# A nanobody against a TonB domain, substitution by substitution

Let's begin with a histidine near the end of a target helix, right beside the nanobody's CDR2 loop. It belongs to a TonB C-terminal domain-containing protein from Alcaligenaceae. Every structure and binding effect we discuss is predicted by computer, not measured at the bench.

Here is the target: MIKTIATTTLLVAFLGINVAHADTDKNHEQLNQTILECAHAKLHFAYRQDNLKAHYEVLVDDKLQASDAQITHPSGEKAFDQAVIKALKDCPKYPEALRNSRFNGVFKYTR

And here is the starting nanobody: DVQLVESGGGLVNPGGSLRLSCAASGRLSSNSWIGWFRQAPGKEREFVVAISREGLILDAVSLEGRFTISRDNAKNTVYLQINSLRPEDTAVYYCASADLGSGLNLYSPDQYDYWGQGTLVTVSS

Structure prediction before any mutation:
Amino acid sequence: MIKTIATTTLLVAFLGINVAHADTDKNHEQLNQTILECAHAKLHFAYRQDNLKAHYEVLVDDKLQASDAQITHPSGEKAFDQAVIKALKDCPKYPEALRNSRFNGVFKYTR
Amino acid sequence: DVQLVESGGGLVNPGGSLRLSCAASGRLSSNSWIGWFRQAPGKEREFVVAISREGLILDAVSLEGRFTISRDNAKNTVYLQINSLRPEDTAVYYCASADLGSGLNLYSPDQYDYWGQGTLVTVSS
Repeated sequence: MIKTIATTTLLVAFLGINVAHADTDKNHEQLNQTILECAHAKLHFAYRQDNLKAHYEVLVDDKLQASDAQITHPSGEKAFDQAVIKALKDCPKYPEALRNSRFNGVFKYTR
Repeated sequence: DVQLVESGGGLVNPGGSLRLSCAASGRLSSNSWIGWFRQAPGKEREFVVAISREGLILDAVSLEGRFTISRDNAKNTVYLQINSLRPEDTAVYYCASADLGSGLNLYSPDQYDYWGQGTLVTVSS
């Protein structure tokens, strides 16, 4: 069944409806983590509030850089929201899957 | 070199709340993440939420809103607040630590180097 070619690959395509749905969710989660890792080194802010959650949208251009980054739902602390926007713009390279596309994600922080 | 000890599990009623603790001993690097996983009987370990040393949070989309992570850096302890508990939340809850590296998948249990023994949460049905 799948193992002949996919001793690596066909692990991928092959389980029922729940697996396909989970793969879609995992792709978004993996992209969110990749963006968080890239921005993590660029994110600087003073610790002021707990449980900050900023929703953002980033547009990724042909060079895998942010052409635009905006907060779509603010966290309640403007300094955090501005730090998130700056970190997204300072990320030097976005994942190939996001070339010429937009991504909606969330940054969450607690002190 | 890092040891993790979970506590705070127990029997709770549906709709209730519980706070789990993960006490770390040993030296965590500035790049460390502490994550919570859970394993229901007969199921695989499932990622719940993780927090970096700087306070950044990565959580599972399917569990958003009911699981809140926090930390007390002075006690080297991470907490998991579980609200609106449901029978489906019954599981052994584990904390684990991983050092962040390029391409690290924090959702995957195999990326975590150190694990606690687990604490059982039972939500009555």

We number each chain sequentially, without an antibody scheme, so our histidine is target His40. Initially, CDR3 lies against its helix, while CDR2 touches the helix and pairs with the target strand carrying Lys108 to Thr110. Each variant is made from, and compared with, the best so far, which we call the working design.

## 1. Glu54→Lys and Gly101→Lys

Glu54→Lys in CDR2 and Gly101→Lys in CDR3 are together predicted to strengthen binding greatly. Glu54 only grazes the target, whereas Lys54 rests against target His40 and hydrogen-bonds to its backbone. Gly101 brushes target Glu37, and Lys101 finds no lasting partner. Added positive charge may suit this acidic helix, though we cannot divide the credit. Both lysines enter the working design.

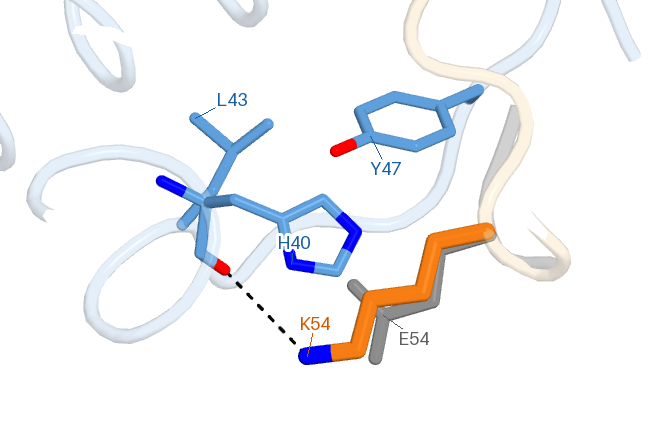
Glu54→Lys, with the old side chain gray, the new one orange, and target His40, Leu43 and Tyr47 blue. Here and below, any dashes link polar atoms that lie close in one sampled model; the text goes by what most predictions agree on, which may be fewer bonds.

## 2. Ser108→Leu

In CDR3, Ser108→Leu is predicted to be tolerated, with no real gain. Neither side chain keeps contact with the target, so the added hydrophobic surface apparently has nothing to meet. We keep serine.

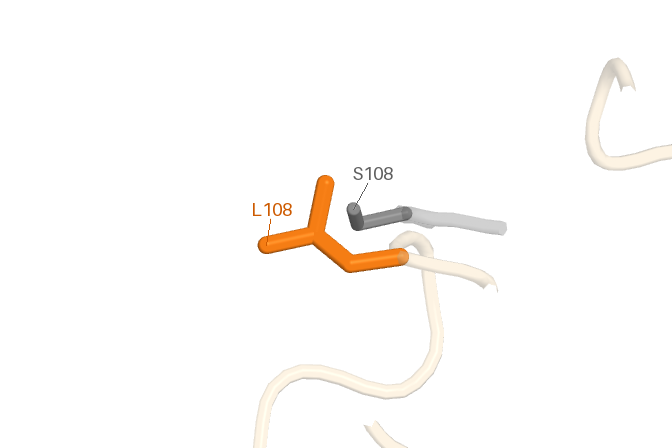
Ser108→Leu, with no target residue near enough to draw.

## 3. Leu104→Val

Leu104→Val, also in CDR3, is predicted to be advantageous. Both residues hydrogen-bond to target Gln33 through their backbone, so the contacts don't explain the gain. Perhaps the shorter, beta-branched valine steadies the loop. We carry it forward.

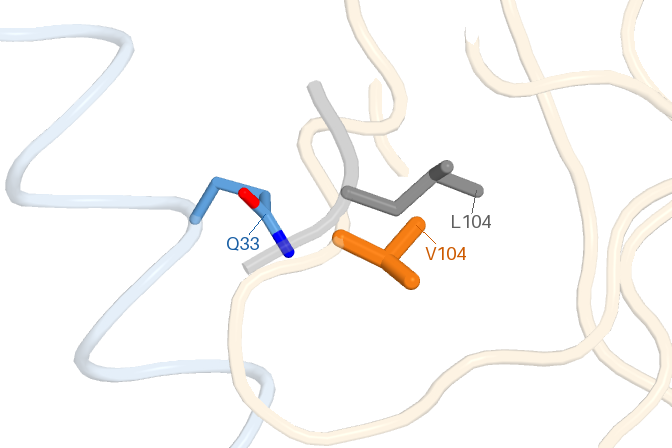
Leu104→Val beside target Gln33.

## 4. Arg53→Ser and Lys101→Gly

Pairing Arg53→Ser in CDR2 with the CDR3 reversal Lys101→Gly is predicted to weaken binding. Position 53 has no stable target contact either way, and position 101 only skims target Glu37. Losing two positive charges could reduce longer-range attraction, but this variant cannot separate the substitutions. We adopt neither.

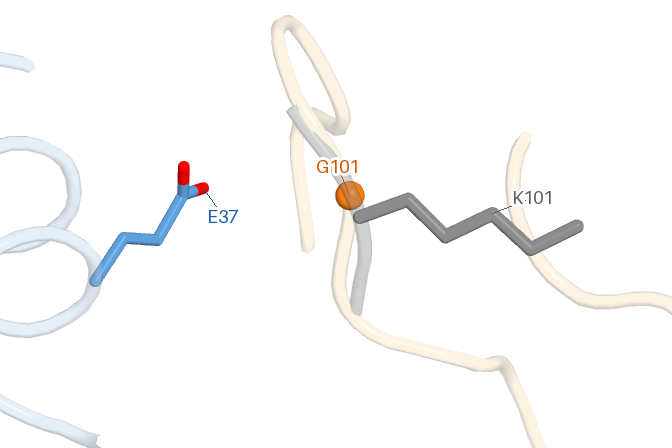
Lys101→Gly near target Glu37.

## 5. Ser52→His and Gly55→Phe

The CDR2 substitutions Ser52→His and Gly55→Phe are predicted to be severely damaging together. In the working design, Ser52 touches and hydrogen-bonds to target His40, while Gly55 pairs backbone to backbone with target Thr110. The variant cannot be placed reliably on the target. Two rings may be too bulky here, and we keep the small residues.

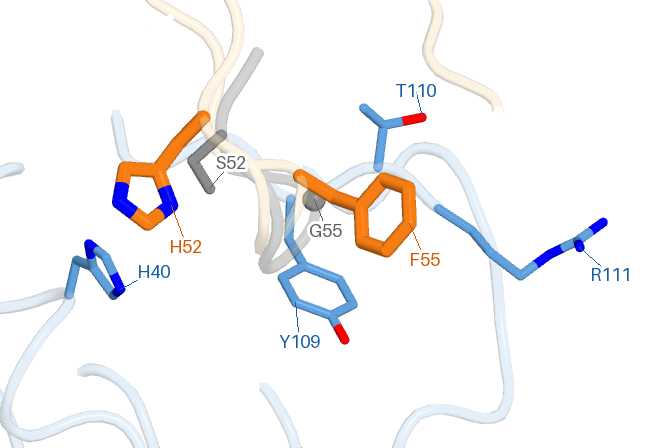
Ser52→His and Gly55→Phe with target His40, Tyr109, Thr110 and Arg111.

## 6. Leu106→Asp

With Leu106→Asp in CDR3, predicted binding weakens sharply. Leucine lies against target Gln33; with aspartate, the complex is too uncertain to assign contacts. A plausible cost is pulling a charged group away from water, next to an already acidic helix. Leucine stays.

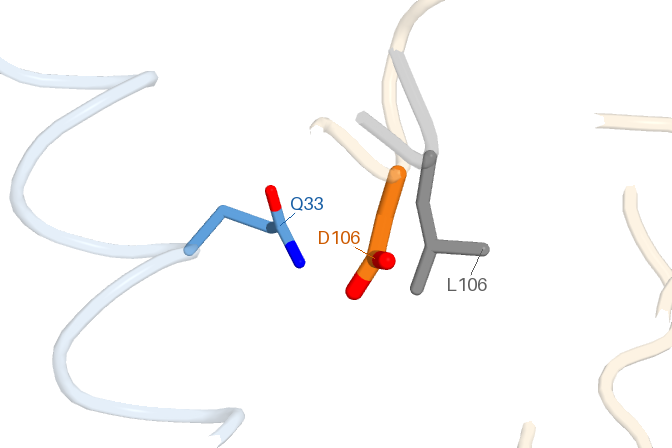
Leu106→Asp, overlaid on the working design's pose, near target Gln33.

## 7. Ser102→Pro

Ser102→Pro in CDR3 leaves predicted binding about the same. Serine's backbone hydrogen-bonds to target Glu37, which proline, lacking an amide hydrogen, merely brushes. Meanwhile, binder Lys54 gains contact with target Phe45, possibly compensating. The working design is unchanged.

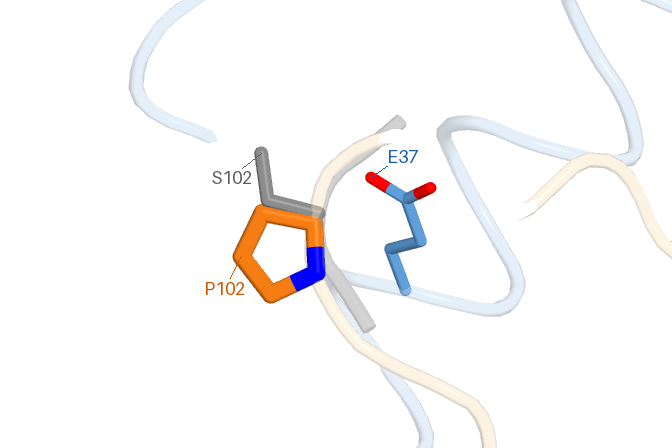
Ser102→Pro beside target Glu37.

## 8. Trp33→Val

Over in CDR1, Trp33→Val is predicted to strengthen binding. Tryptophan leans on target Leu36, yet valine makes no persistent contact, so look at the neighbours. Binder Ser30 gains a backbone hydrogen bond to target His40, and binder Leu56 now reaches target Ala39 and Phe107. In exchange, binder Ser52 and Leu58 stop packing against target His40 and Leu36, respectively. Removing the large ring may let the loops settle better. Valine joins the working design.

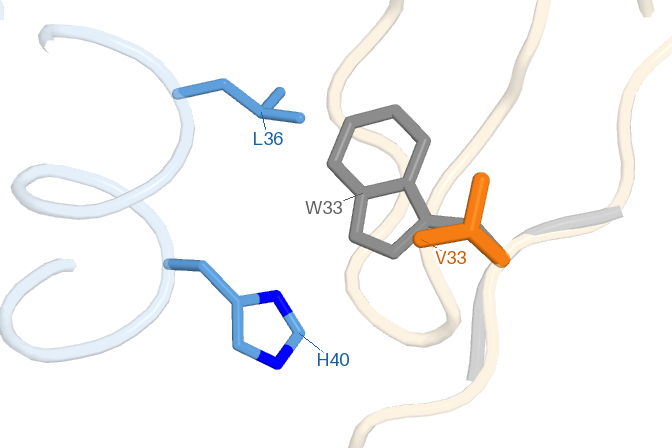
Trp33→Val with target Leu36 and His40.

## 9. Ile57→Leu

Ile57→Leu in CDR2 is predicted to be damaging. Both isomers pair with the backbone of target Lys108 and nestle against that residue and target Thr110. Leucine, however, loses target Tyr109, and a new contact between binder Ile51 and target Thr110 apparently doesn't compensate. Beta branching favors strand conformations, which may explain the preference. We retain isoleucine.

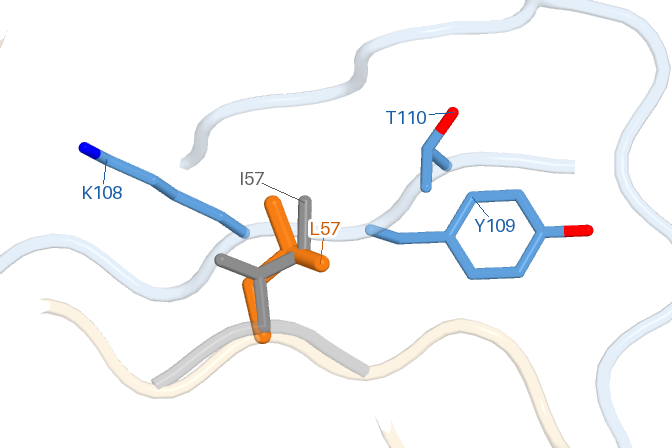
Ile57→Leu alongside target Lys108, Tyr109 and Thr110.

## 10. Gly55→Glu

On its own, Gly55→Glu in CDR2 is predicted to weaken binding greatly. The backbone bond to target Thr110 survives, and glutamate even adds a hydrogen bond to target Tyr109 and packing along target Tyr109 to Arg111. Those contacts don't account for the loss. The loop may need glycine's conformational freedom or small size, so glycine remains.

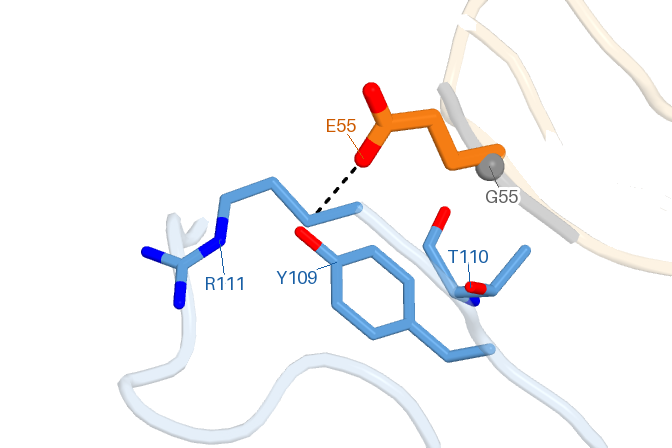
Gly55→Glu with target Tyr109, Thr110 and Arg111.

## 11. Gly55→Arg and Tyr107→Glu

Combining Gly55→Arg in CDR2 with Tyr107→Glu in CDR3 is predicted to be highly damaging. Beforehand, Gly55 bonds to the target strand, and Tyr107 rests on target Glu29 while hydrogen-bonding to target Asn32. Afterwards, no trustworthy arrangement emerges. Losing glycine could be enough, though the new glutamate might also repel target Glu29. We take neither forward.

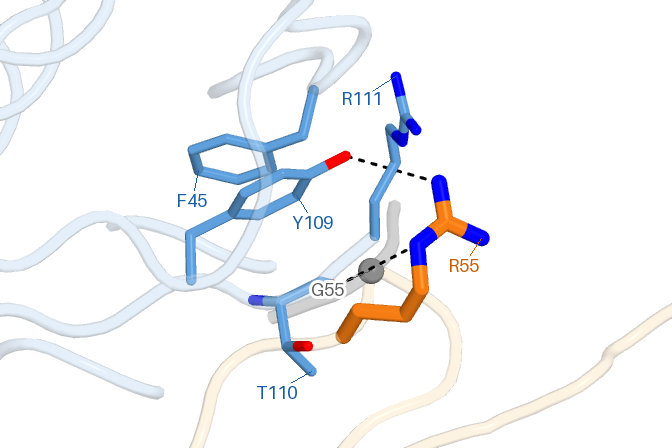
Gly55→Arg near target Phe45, Tyr109, Thr110 and Arg111.

## 12. Leu56→Met

The prediction for Leu56→Met in CDR2 is that it is tolerated. Leucine sits between helix and strand, touching target Leu36, Ala39, His40, Leu43, Phe45, Phe107 and Tyr109. Methionine loses target Leu43 and Tyr109, and binder Ser52 loses its hydrogen bond to target His40. Still, a flexible hydrophobic chain seems to fill this pocket adequately. Without a gain, we keep leucine.

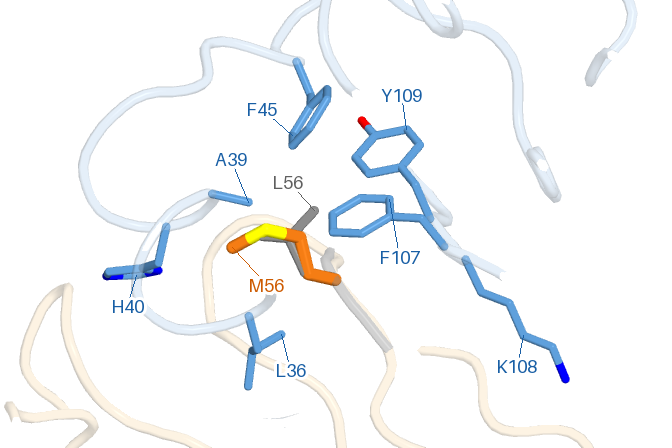
Leu56→Met among target Leu36, Ala39, His40, Phe45, Phe107 and Tyr109.

## 13. Ser52→Pro and Gly55→Asn

Predicted binding falls steeply with Ser52→Pro and Gly55→Asn in CDR2. Proline trades serine's hydrogen bond to target His40 for packing against that histidine and target Leu36. Asparagine preserves the backbone pairing and adds contacts with target Tyr109 and Thr110. Binder Leu58 regains target Leu36, but binder Ser30 and Leu56 lose their hold on the histidine. Either substitution might distort the loop, and neither is kept.

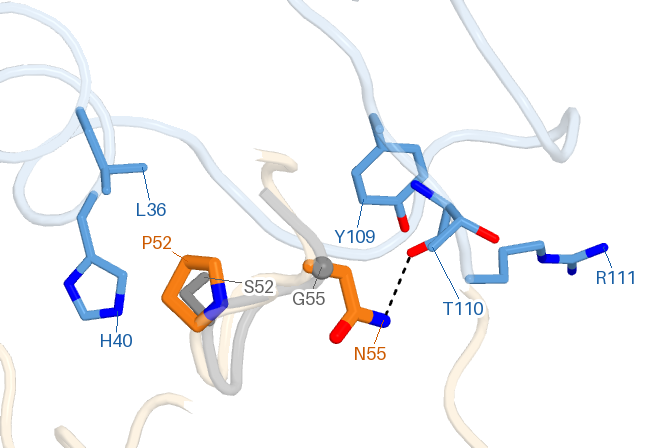
Ser52→Pro and Gly55→Asn with target Leu36, His40, Tyr109 and Thr110.

## 14. Leu100→Asn

Back in CDR3, Leu100→Asn is predicted to weaken binding. Leucine covers target Leu36 and His40, while asparagine makes only glancing contact with the helix. Binder Ser52 also loses its bond to the histidine. This patch probably prefers a larger, nonpolar partner, so leucine stays.

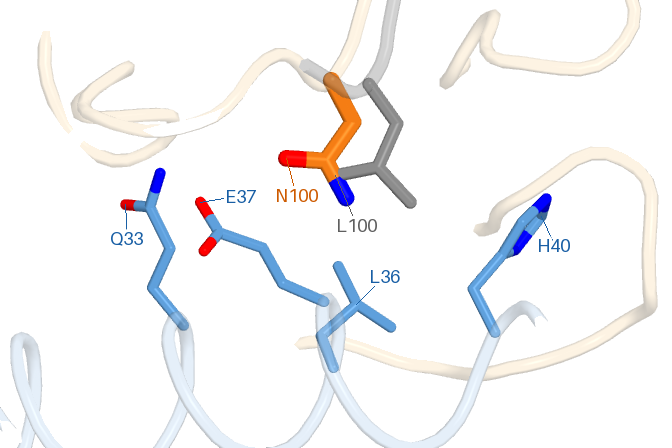
Leu100→Asn facing target Gln33, Leu36, Glu37 and His40.

## 15. Lys54→His and Asp59→Trp

Together, Lys54→His and Asp59→Trp in CDR2 are predicted to be very damaging. Lys54 engages target His40 and Phe45, and Asp59 forms a salt bridge with target Lys108. The variant's placement is too doubtful to describe. Tryptophan cannot make that bridge, and histidine lacks lysine's reach, so either could be responsible. The working design stands.

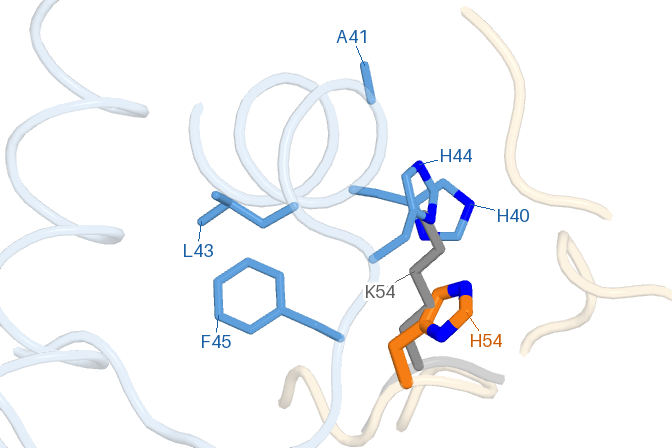
Lys54→His near target His40, Ala41, Leu43, His44 and Phe45.

## 16. Arg53→Ser

Alone, Arg53→Ser in CDR2 is predicted to be tolerated. Both residues just graze target His40, and binder Leu106 loses its packing against target Gln33 at no evident cost. This points to Lys101→Gly as the likelier problem in variant 4, although the working design has changed since then. We keep arginine.

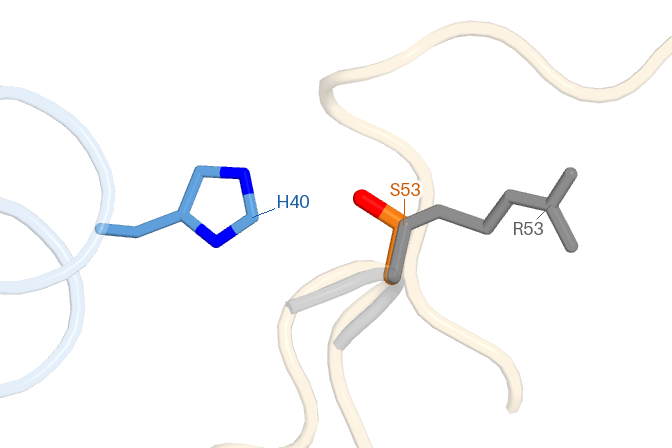
Arg53→Ser beside target His40.

## 17. Leu56→Arg and Gly103→Arg

Leu56→Arg in CDR2 with Gly103→Arg in CDR3 is predicted to weaken binding drastically. Leu56 occupies the hydrophobic pocket, and Gly103's backbone hydrogen-bonds to target Glu37; the variant yields no dependable complex. Burying a charge in the pocket is a likely penalty, but crowding at position 103 could contribute. Both substitutions are dropped.

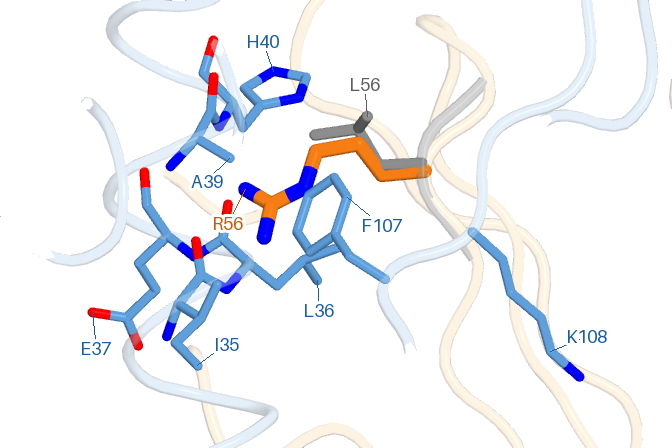
Leu56→Arg, overlaid on the working design's pose, among target Leu36, Ala39, His40 and Phe107.

## 18. Ala98→Val

Ala98→Val in CDR3 is predicted to be neutral. Neither residue steadily engages the target, and the lost contact between binder framework Val61 and target Glu29 appears to cost little. Alanine remains.

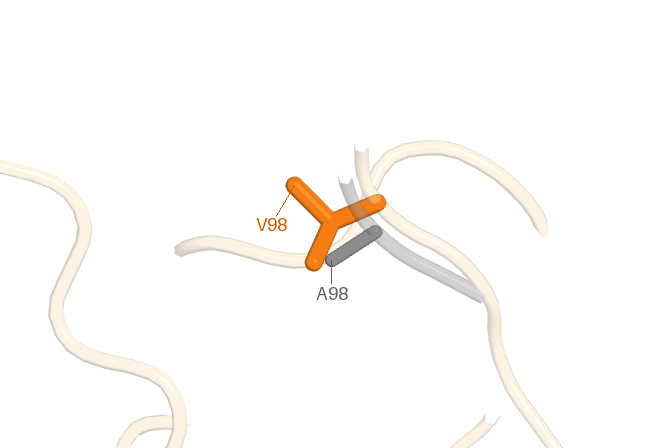
Ala98→Val, with no target residue within drawing distance.

## What this target wants

The best design overall is variant 8, carrying Trp33→Val, Glu54→Lys, Gly101→Lys and Leu104→Val. It is predicted to bind far better than the start, with a confidently modelled interface.

Here is its sequence: DVQLVESGGGLVNPGGSLRLSCAASGRLSSNSVIGWFRQAPGKEREFVVAISRKGLILDAVSLEGRFTISRDNAKNTVYLQINSLRPEDTAVYYCASADLKSGVNLYSPDQYDYWGQGTLVTVSS

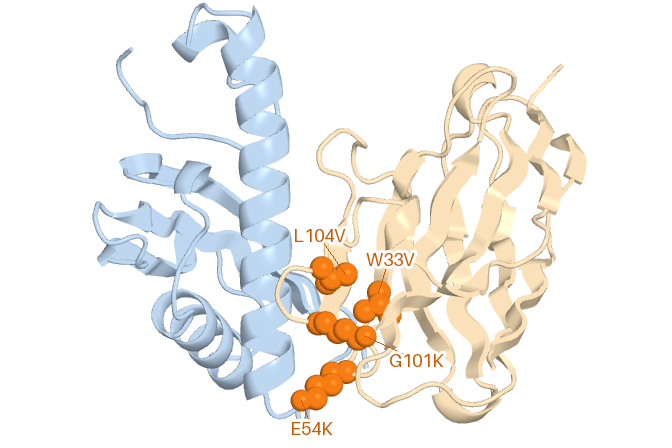
The whole final complex, with the target pale blue, the binder pale orange and side chains that differ from the start as orange spheres.

So what do the predictions favor? In CDR2, they favor glycine at 55 and isoleucine at 57 pairing with the target strand, and leucine or methionine at 56 filling the hydrophobic pocket. Binder Ser52 and Lys54 hold target His40, and binder Asp59 meets target Lys108, though these positions are only ever changed in combination.

Along the target helix, the predictions favor leucines at binder positions 100 and 106, valine over leucine at 104, and probably lysine at 101. In CDR1, they prefer a compact valine to tryptophan at 33.

They argue against replacing Gly55, putting short polar side chains at 100 or 106, and probably placing a charge at 56. And they warn us against choosing a side chain simply because it touches more of the target.